# Designing a nanobody against RNA polymerase subunit omega

The surface this nanobody covers combines helices near the target's N-terminus with a helix end and loop near its C-terminus, mixing hydrophobic and charged side chains. It belongs to DNA-directed RNA polymerase subunit omega from a Chthoniobacterales bacterium.

Target sequence: MNPMLLEKARETVGNDKILVNLVSRRVRQLNATSRPLVEVEPGMGFIDIALKEIGEGKLSARGRAADSAAAA

Starting nanobody: QVQLQESGGGLVQPGGSLRLSCAASGSISSSNRMGWYRQTPGNQRELVATISTRGYTFYADSLKGRFTISRENAENTVYLQMNSLKPEDTAIYYCKYILFSDDYGATDYWGQGTQVTVSS

This is the structural model for those sequences.
């Protein structure tokens, strides 16, 4: 597990319990067939991939259109 | 649900500057990440920059230090300062809000987009 990737992911989420759940869920998705959202370097396991995705803000769990106040 | 209000787009000459803003409201939380993506016709949305509530940033390599992301946590507002604009920066710029929660993991919310056009 890459400590630099871990620290950036911890700083992004700001809650270690949420982070552990996010990583566990994403590792399960990657193991099942989801493709990585980041460039995968040699030696990266699924945990490192998930941490990098979180730290870069590239998570694509569920896209939703937000309401826009300017739409009126 | 999260509401996103984007502003600051428009027409600008090459070398010019724009400052995009995006304010989030509604079902927001202290565990979030905000950012900007952009999209040209026929292409997928491209990450521009993201910023955490603690101010840690990530930038796409293609920006070459011309853009700066910042945020105002008290207003849940993210800004993108775009300097030295080039025609290839012409795109629709989308605000993104990532909500982190124990129940759902990460949920992405997208704004409607604001057009930036760089033309001589």
């Amino acid at each position: 597990m890459n400590p630099m990737l871990l620290e950036k992911a911890r700083e992004t989420v700001g809650n270690d319990k949420i982070l552990v759940n996010l990583v566990s869920r994403r590792v399960r998705q990657l193991n099942a067939t989801s493709r990585p959202l980041v460039e995968v370097e040699p030696g990266m396991g699924f945990i490192d991939i998930a941490l990098k995705e979180i730290g870069e803000g590239k998570l694509s769990a569920r896209g939703r259109a937000a309401d826009s106040a300017a739409a009126a | 649900q999260v509401q996103l209000q984007e502003s600051g787009g428009g027409l600008v000459q090459p070398g010019g500057s724009l400052r995009l803003s995006c304010a989030a409201s509604g079902s927001i939380s202290s565990s979030n990440r905000m950012g900007w993506y952009r999209q040209t016709p026929g292409n997928q949305r491209e990450l521009v920059a993201t910023i955490s509530t603690r101010g840690y940033t990530f930038y796409a390599d293609s920006l070459k230090g011309r853009f700066t992301i910042s945020r105002e946590n008290a207003e849940n507002t993210v800004y993108l300062q775009m300097n030295s604009l080039k025609p290839e920066d012409t795109a629709i710029y989308y605000c993104k809000y990532i909500l982190f929660s124990d129940d759902y993991g990460a949920t992405d919310y997208w704004g409607q987009g604001t057009q930036v056009t760089v033309s001589s």

All structures and binding effects here are computed, not measured. Each variant is built on the baseline, the best design so far, and compared with it. Numbering is sequential along each chain, not by antibody convention. Residues belong to the nanobody unless marked as the target's.

## Y56R and D108S

What do arginine in CDR2 and serine in CDR3 do? Predicted binding is reduced, so the start remains the baseline. Both replacements make the nanobody more positive, but neither design is placed reliably enough for contacts to explain the result.

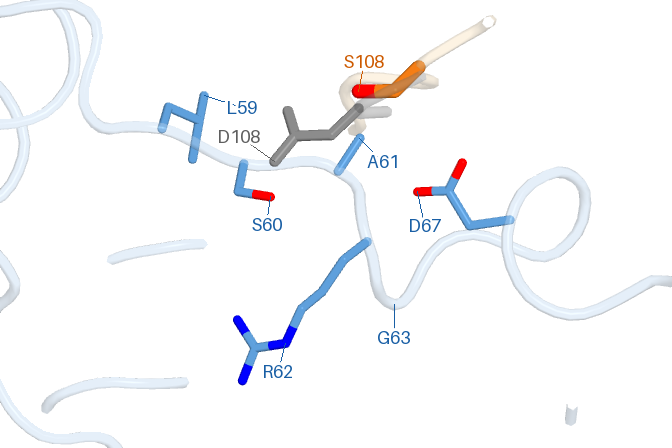
D108S near target L59, S60 and A61, with the old side chain gray, the new one orange and target residues blue. Dashes in these pictures mark polar contacts in a single prediction; the text counts only contacts that most of the models share.

## K96I and D108E

What if CDR3 trades a lysine for isoleucine and lengthens an acid? Predicted binding is reduced, and both replacements are dropped. The nanobody's placement stays uncertain, leaving the cause open.

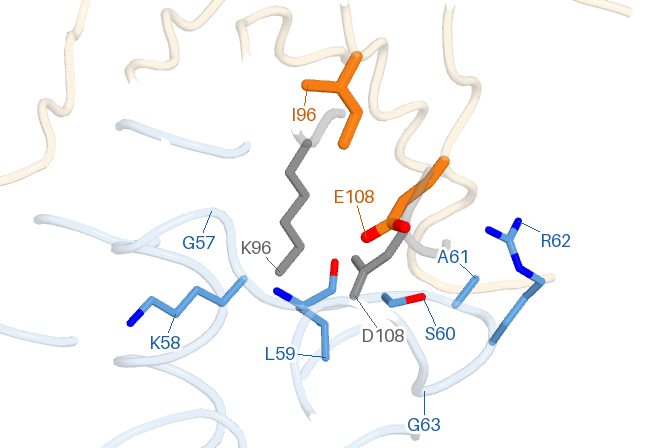
K96I and D108E beside target residues G57 to G63.

## F58L, Y104L and D108I

How do aliphatic side chains fare in CDR2 and CDR3? Together they reduce predicted binding, and the start stands. Two aromatic rings and a charge disappear, but there is no dependable complex in which to trace their roles.

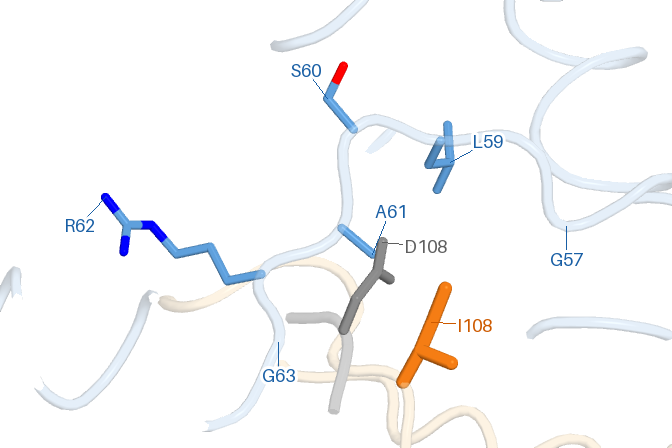
D108I with target L59, S60 and A61.

## R33Y and K96E

What follows from tyrosine in CDR1 and a charge reversal in CDR3? Predicted binding is reduced, so neither is kept. The variant is more negative, yet like the start it has no trustworthy contacts to interpret.

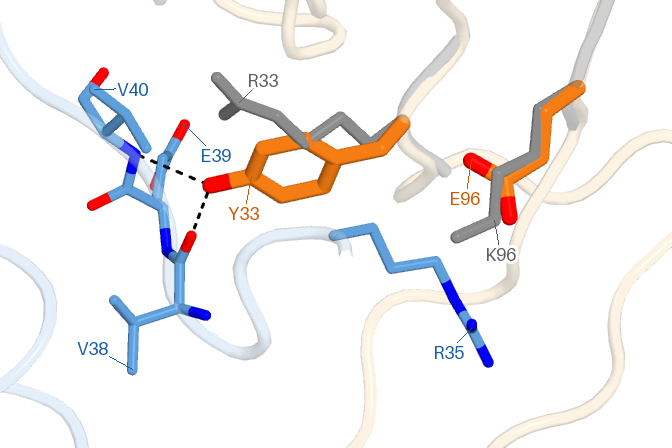
R33Y and K96E near target R35, V38 and E39, with the old binder laid onto the new pose.

## R33L, Y56S and A106V

What happens with a replacement in each CDR? Predicted binding is improved, and this variant becomes the baseline.

A defined binding mode emerges. L33 in CDR1 rests against target T12, and V106 in CDR3 against target L59. S56 in CDR2 hydrogen-bonds to target K8 and touches target E11. Aliphatic groups plausibly suit the threonine methyl and the leucine, while a small hydroxyl suits the charged edge. No replacement can be credited alone.

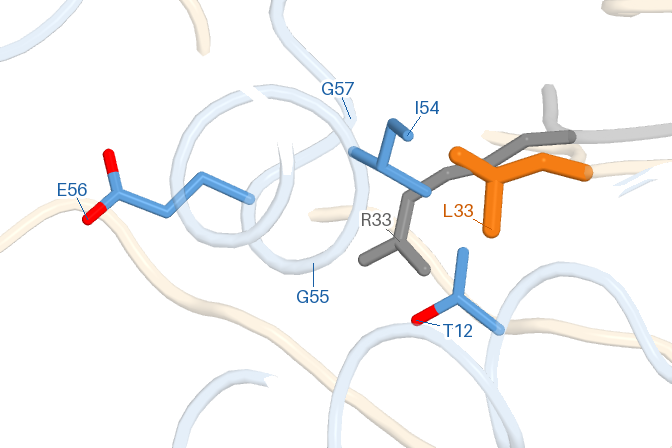
R33L with target T12 and I54 to G57.

## T57D and V106L

How does the baseline take aspartate in CDR2 and leucine in CDR3? Predicted binding is greatly reduced, and both are discarded. Previously, T57's backbone bonds to target K8 and V106 meets target L59; now the nanobody has no reliable placement. Leucine may crowd its site, or aspartate may disturb CDR2.

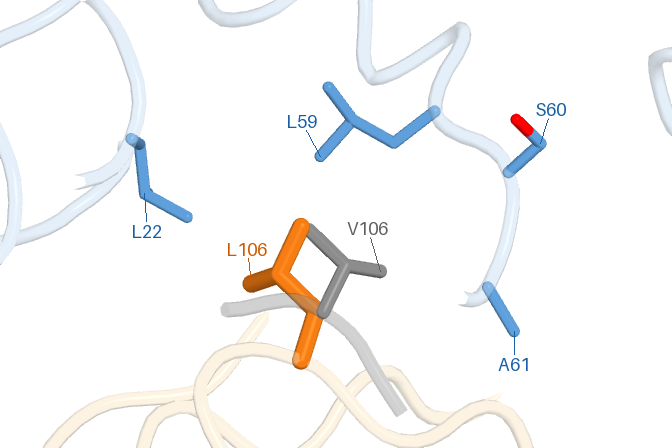
V106L near target L22, L59, S60 and A61, with the variant laid onto the earlier design's pose.

## I98Q and Y104E

What comes of making CDR3 more polar? Predicted binding is improved, and both replacements carry forward.

Where I98 leans on target L59, Q98 hydrogen-bonds to that residue's backbone, a natural partner for an amide. Position 104 only grazes target R25 before and after. Elsewhere, R54 meets target E11, V106 touches target A61 and D108 bonds to that alanine's backbone, while F100 leaves target L59. Better pairing with the target loop may explain the gain.

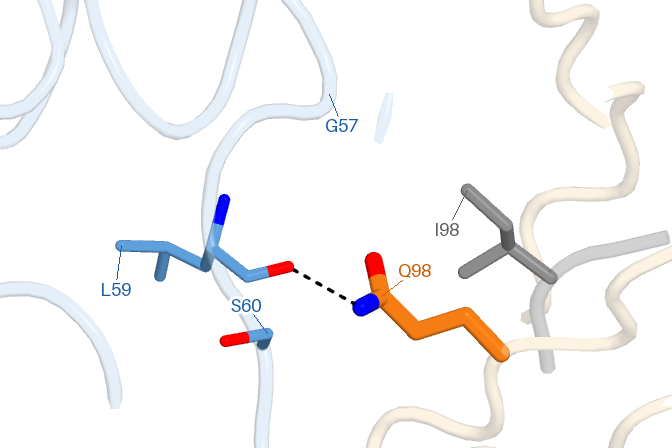
I98Q beside target G57, L59 and S60.

## L99E and D103E

Do two more glutamates in CDR3 matter? They improve predicted binding and join the baseline. The contacts do not show why: position 99 has no persistent partner in either design, and position 103 keeps its backbone hydrogen bond to target R25.

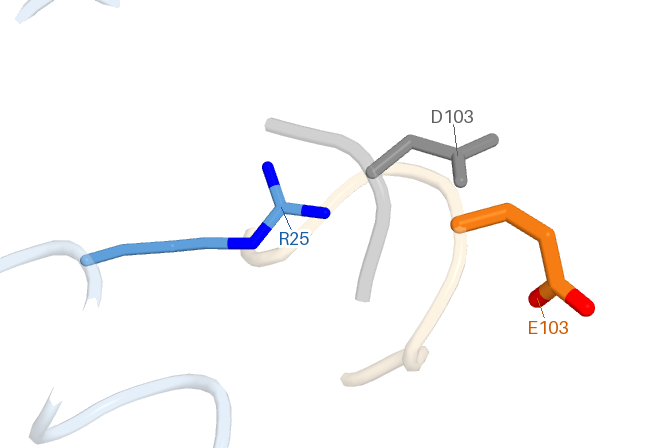
D103E next to target R25.

## L33F, D102T and G105L

What about phenylalanine in CDR1 with threonine and leucine in CDR3? Predicted binding is sharply reduced, and the baseline holds.

In the baseline, L33 touches target T12 and G105 skims target L22 and R25. D102 forms a salt bridge with target K17 and also engages target I18, N21 and R25. The variant cannot be placed with confidence. Added bulk at 33 or 105 could be responsible, but the replacements are not separated.

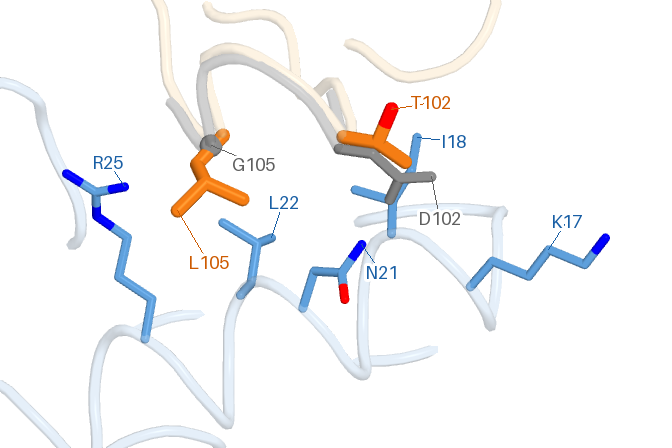
D102T and G105L among target K17, I18, N21, L22 and R25.

## Q98E and G105P

How does CDR3 respond to an acid and a proline? Predicted binding is greatly reduced, so neither stays.

E98 bonds to target S60 in place of Q98's bond to the target L59 backbone, and P105 loses glycine's faint contacts. The nanobody shifts, parting L33 from target T12, Y37 from target G57 and L47 from target K58. Charged glutamate lacks glutamine's hydrogen-bond donor and proline restricts the backbone; either might drive the shift.

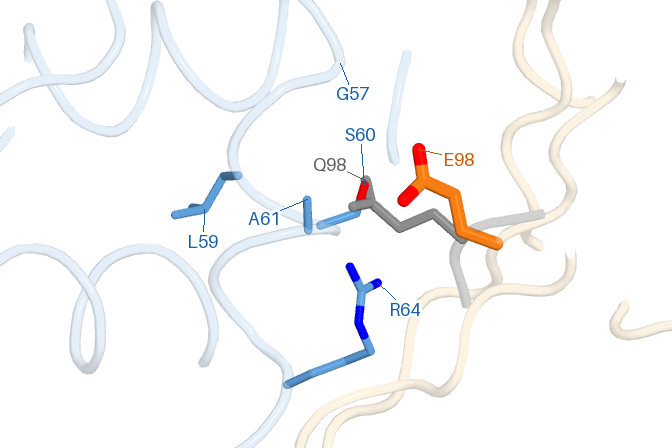
Q98E with target G57, L59, S60 and A61.

## L33F and R54I

What do phenylalanine in CDR1 and isoleucine in CDR2 bring? Predicted binding is strongly reduced, and the variant is set aside.

L33's contact with target T12 and R54's contacts with target E11 and G14 give way to an uncertain arrangement. Isoleucine cannot reproduce arginine's hydrogen bond to the target G14 backbone. Both variants containing L33F fare badly, which casts suspicion on the ring without isolating it.

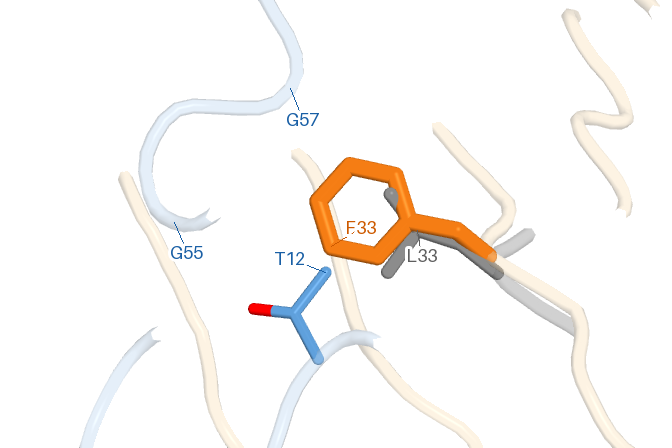
L33F near target T12, G55 and G57.

## F100L and D108Q

What if CDR3 gives up a ring and a charge? Predicted binding is reduced, and the baseline is retained.

F100 spans target T12, V13 and L22, whereas L100 reaches only V13, suggesting poorer coverage of this hydrophobic patch. Q108 touches target A61 but lacks D108's bond to its backbone. Other contacts rearrange too, with Q98's hydrogen bond moving to the target G57 backbone.

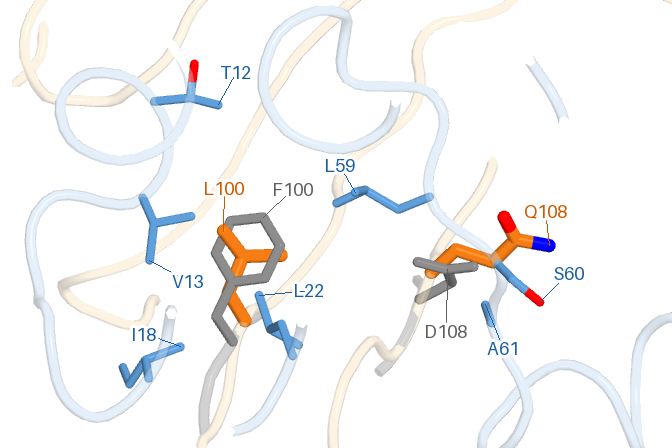
F100L and D108Q with target T12, V13, L22, S60 and A61.

## F58D, Q98R and G105S

Where does aspartate in CDR2, with arginine and serine in CDR3, lead? Predicted binding is greatly reduced, and none is adopted.

F58 lies against target E56, but D58 scarcely reaches it, perhaps because the acids repel. R98 bonds to the target backbone at G57 and L59, while S105 remains peripheral. Y37 and D102 lose hydrogen bonds, and R54 approaches the like-charged target R10. These costs may outweigh the new bonds.

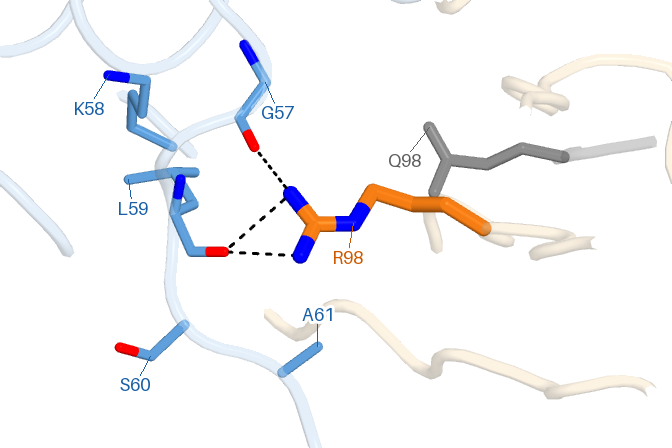
Q98R beside target residues G57 to A61.

## S56Y and V106A

What happens when these CDR2 and CDR3 positions regain their starting residues? Predicted binding is sharply reduced, so S56 and V106 remain.

Y56 touches target K8 and E11 without serine's hydrogen bond, and T57's backbone bond to that lysine also disappears. A106 only brushes the target loop that valine sits against. New contacts between the nanobody's N-terminus and target D67 apparently do not compensate.

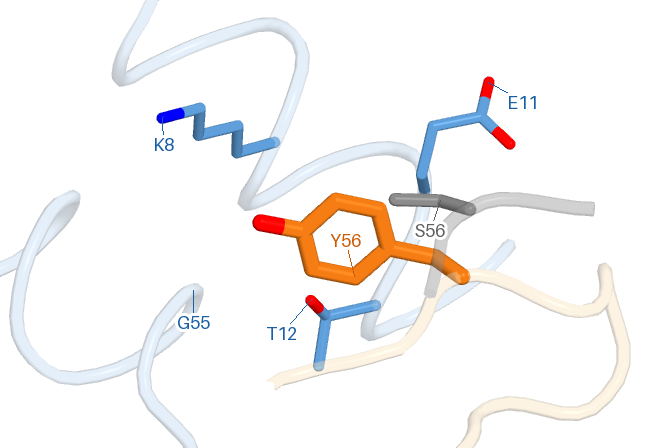
S56Y with target K8, E11 and T12.

## S52Y and R54Q

How do tyrosine and glutamine fare in CDR2? Predicted binding is strongly reduced, and both are dropped. In the baseline, S52 bonds to the target E11 backbone and nestles against target T12, while R54 bonds to the target G14 backbone. The variant has no dependable placement; tyrosine may be too bulky, or glutamine a poor substitute for arginine's reach and charge.

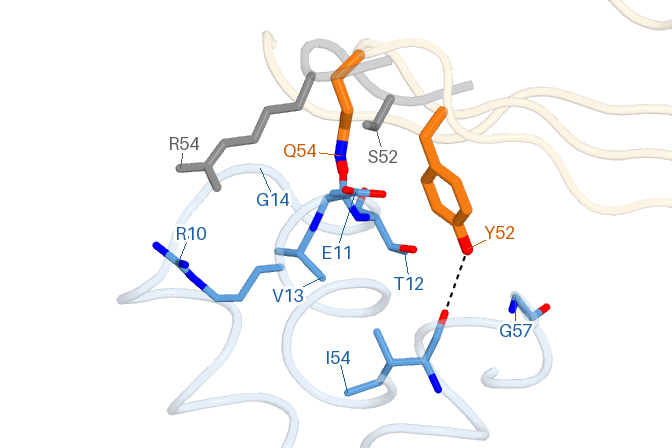
S52Y and R54Q along target residues R10 to G14.

## S101G and D102T

What do neighbouring glycine and threonine do in CDR3? Predicted binding is improved, and both enter the baseline.

G101, like serine, merely grazes target I18. T102 has no lasting partner, giving up D102's salt bridge to target K17 and its other contacts, and L47 leaves target K58. These losses do not explain the gain, though glycine might let the loop relax. D102T is evidently tolerated here, which points toward L33F or G105L in its earlier setback.

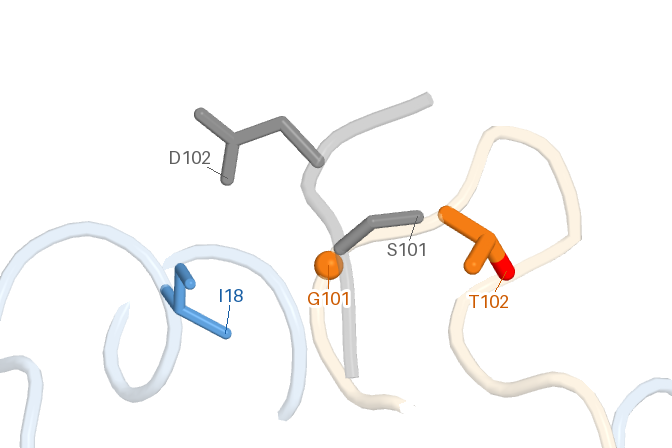
S101G and D102T near target I18, with the old binder laid onto the new pose.

## The resulting design

The best design carries R33L, Y56S, I98Q, L99E, S101G, D102T, D103E, Y104E and A106V. Its predicted binding is greatly improved over the start, and its interface is modelled with confidence.

Final sequence: QVQLQESGGGLVQPGGSLRLSCAASGSISSSNLMGWYRQTPGNQRELVATISTRGSTFYADSLKGRFTISRENAENTVYLQMNSLKPEDTAIYYCKYQEFGTEEGVTDYWGQGTQVTVSS

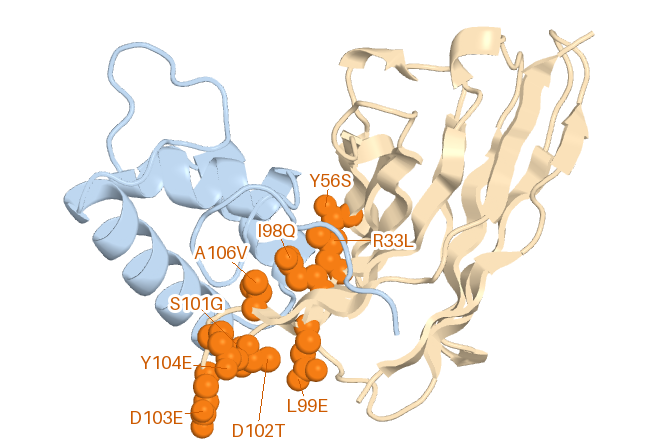
The whole final complex, with the target pale blue, the binder pale orange and side chains that differ from the start as orange spheres.

## What this target wants from a binder

The predictions favor well-fitted hydrophobic side chains: leucine at 33 on target T12, phenylalanine at 100 across target T12, V13 and L22, and valine at 106 on target L59 and S60. F58 adds a ring against target E56.

Around these, they favor polar groups that often pair with the target's backbone: S31 with target V13, S52 with target E11, R54 with target G14 and Q98 with target L59. R54 also forms a salt bridge with target E11. The small S56 and the T57 backbone hold target K8, while E103 and E104 bond to target R25 through their own backbones, so a need for their charges is unproven.

The predictions disfavor variants with aromatic rings at 33, 52 or 56, charges at 58 or 98, or replacements of R54, F100, G105, V106 or D108. Because every variant combines replacements, each single-position preference remains an inference.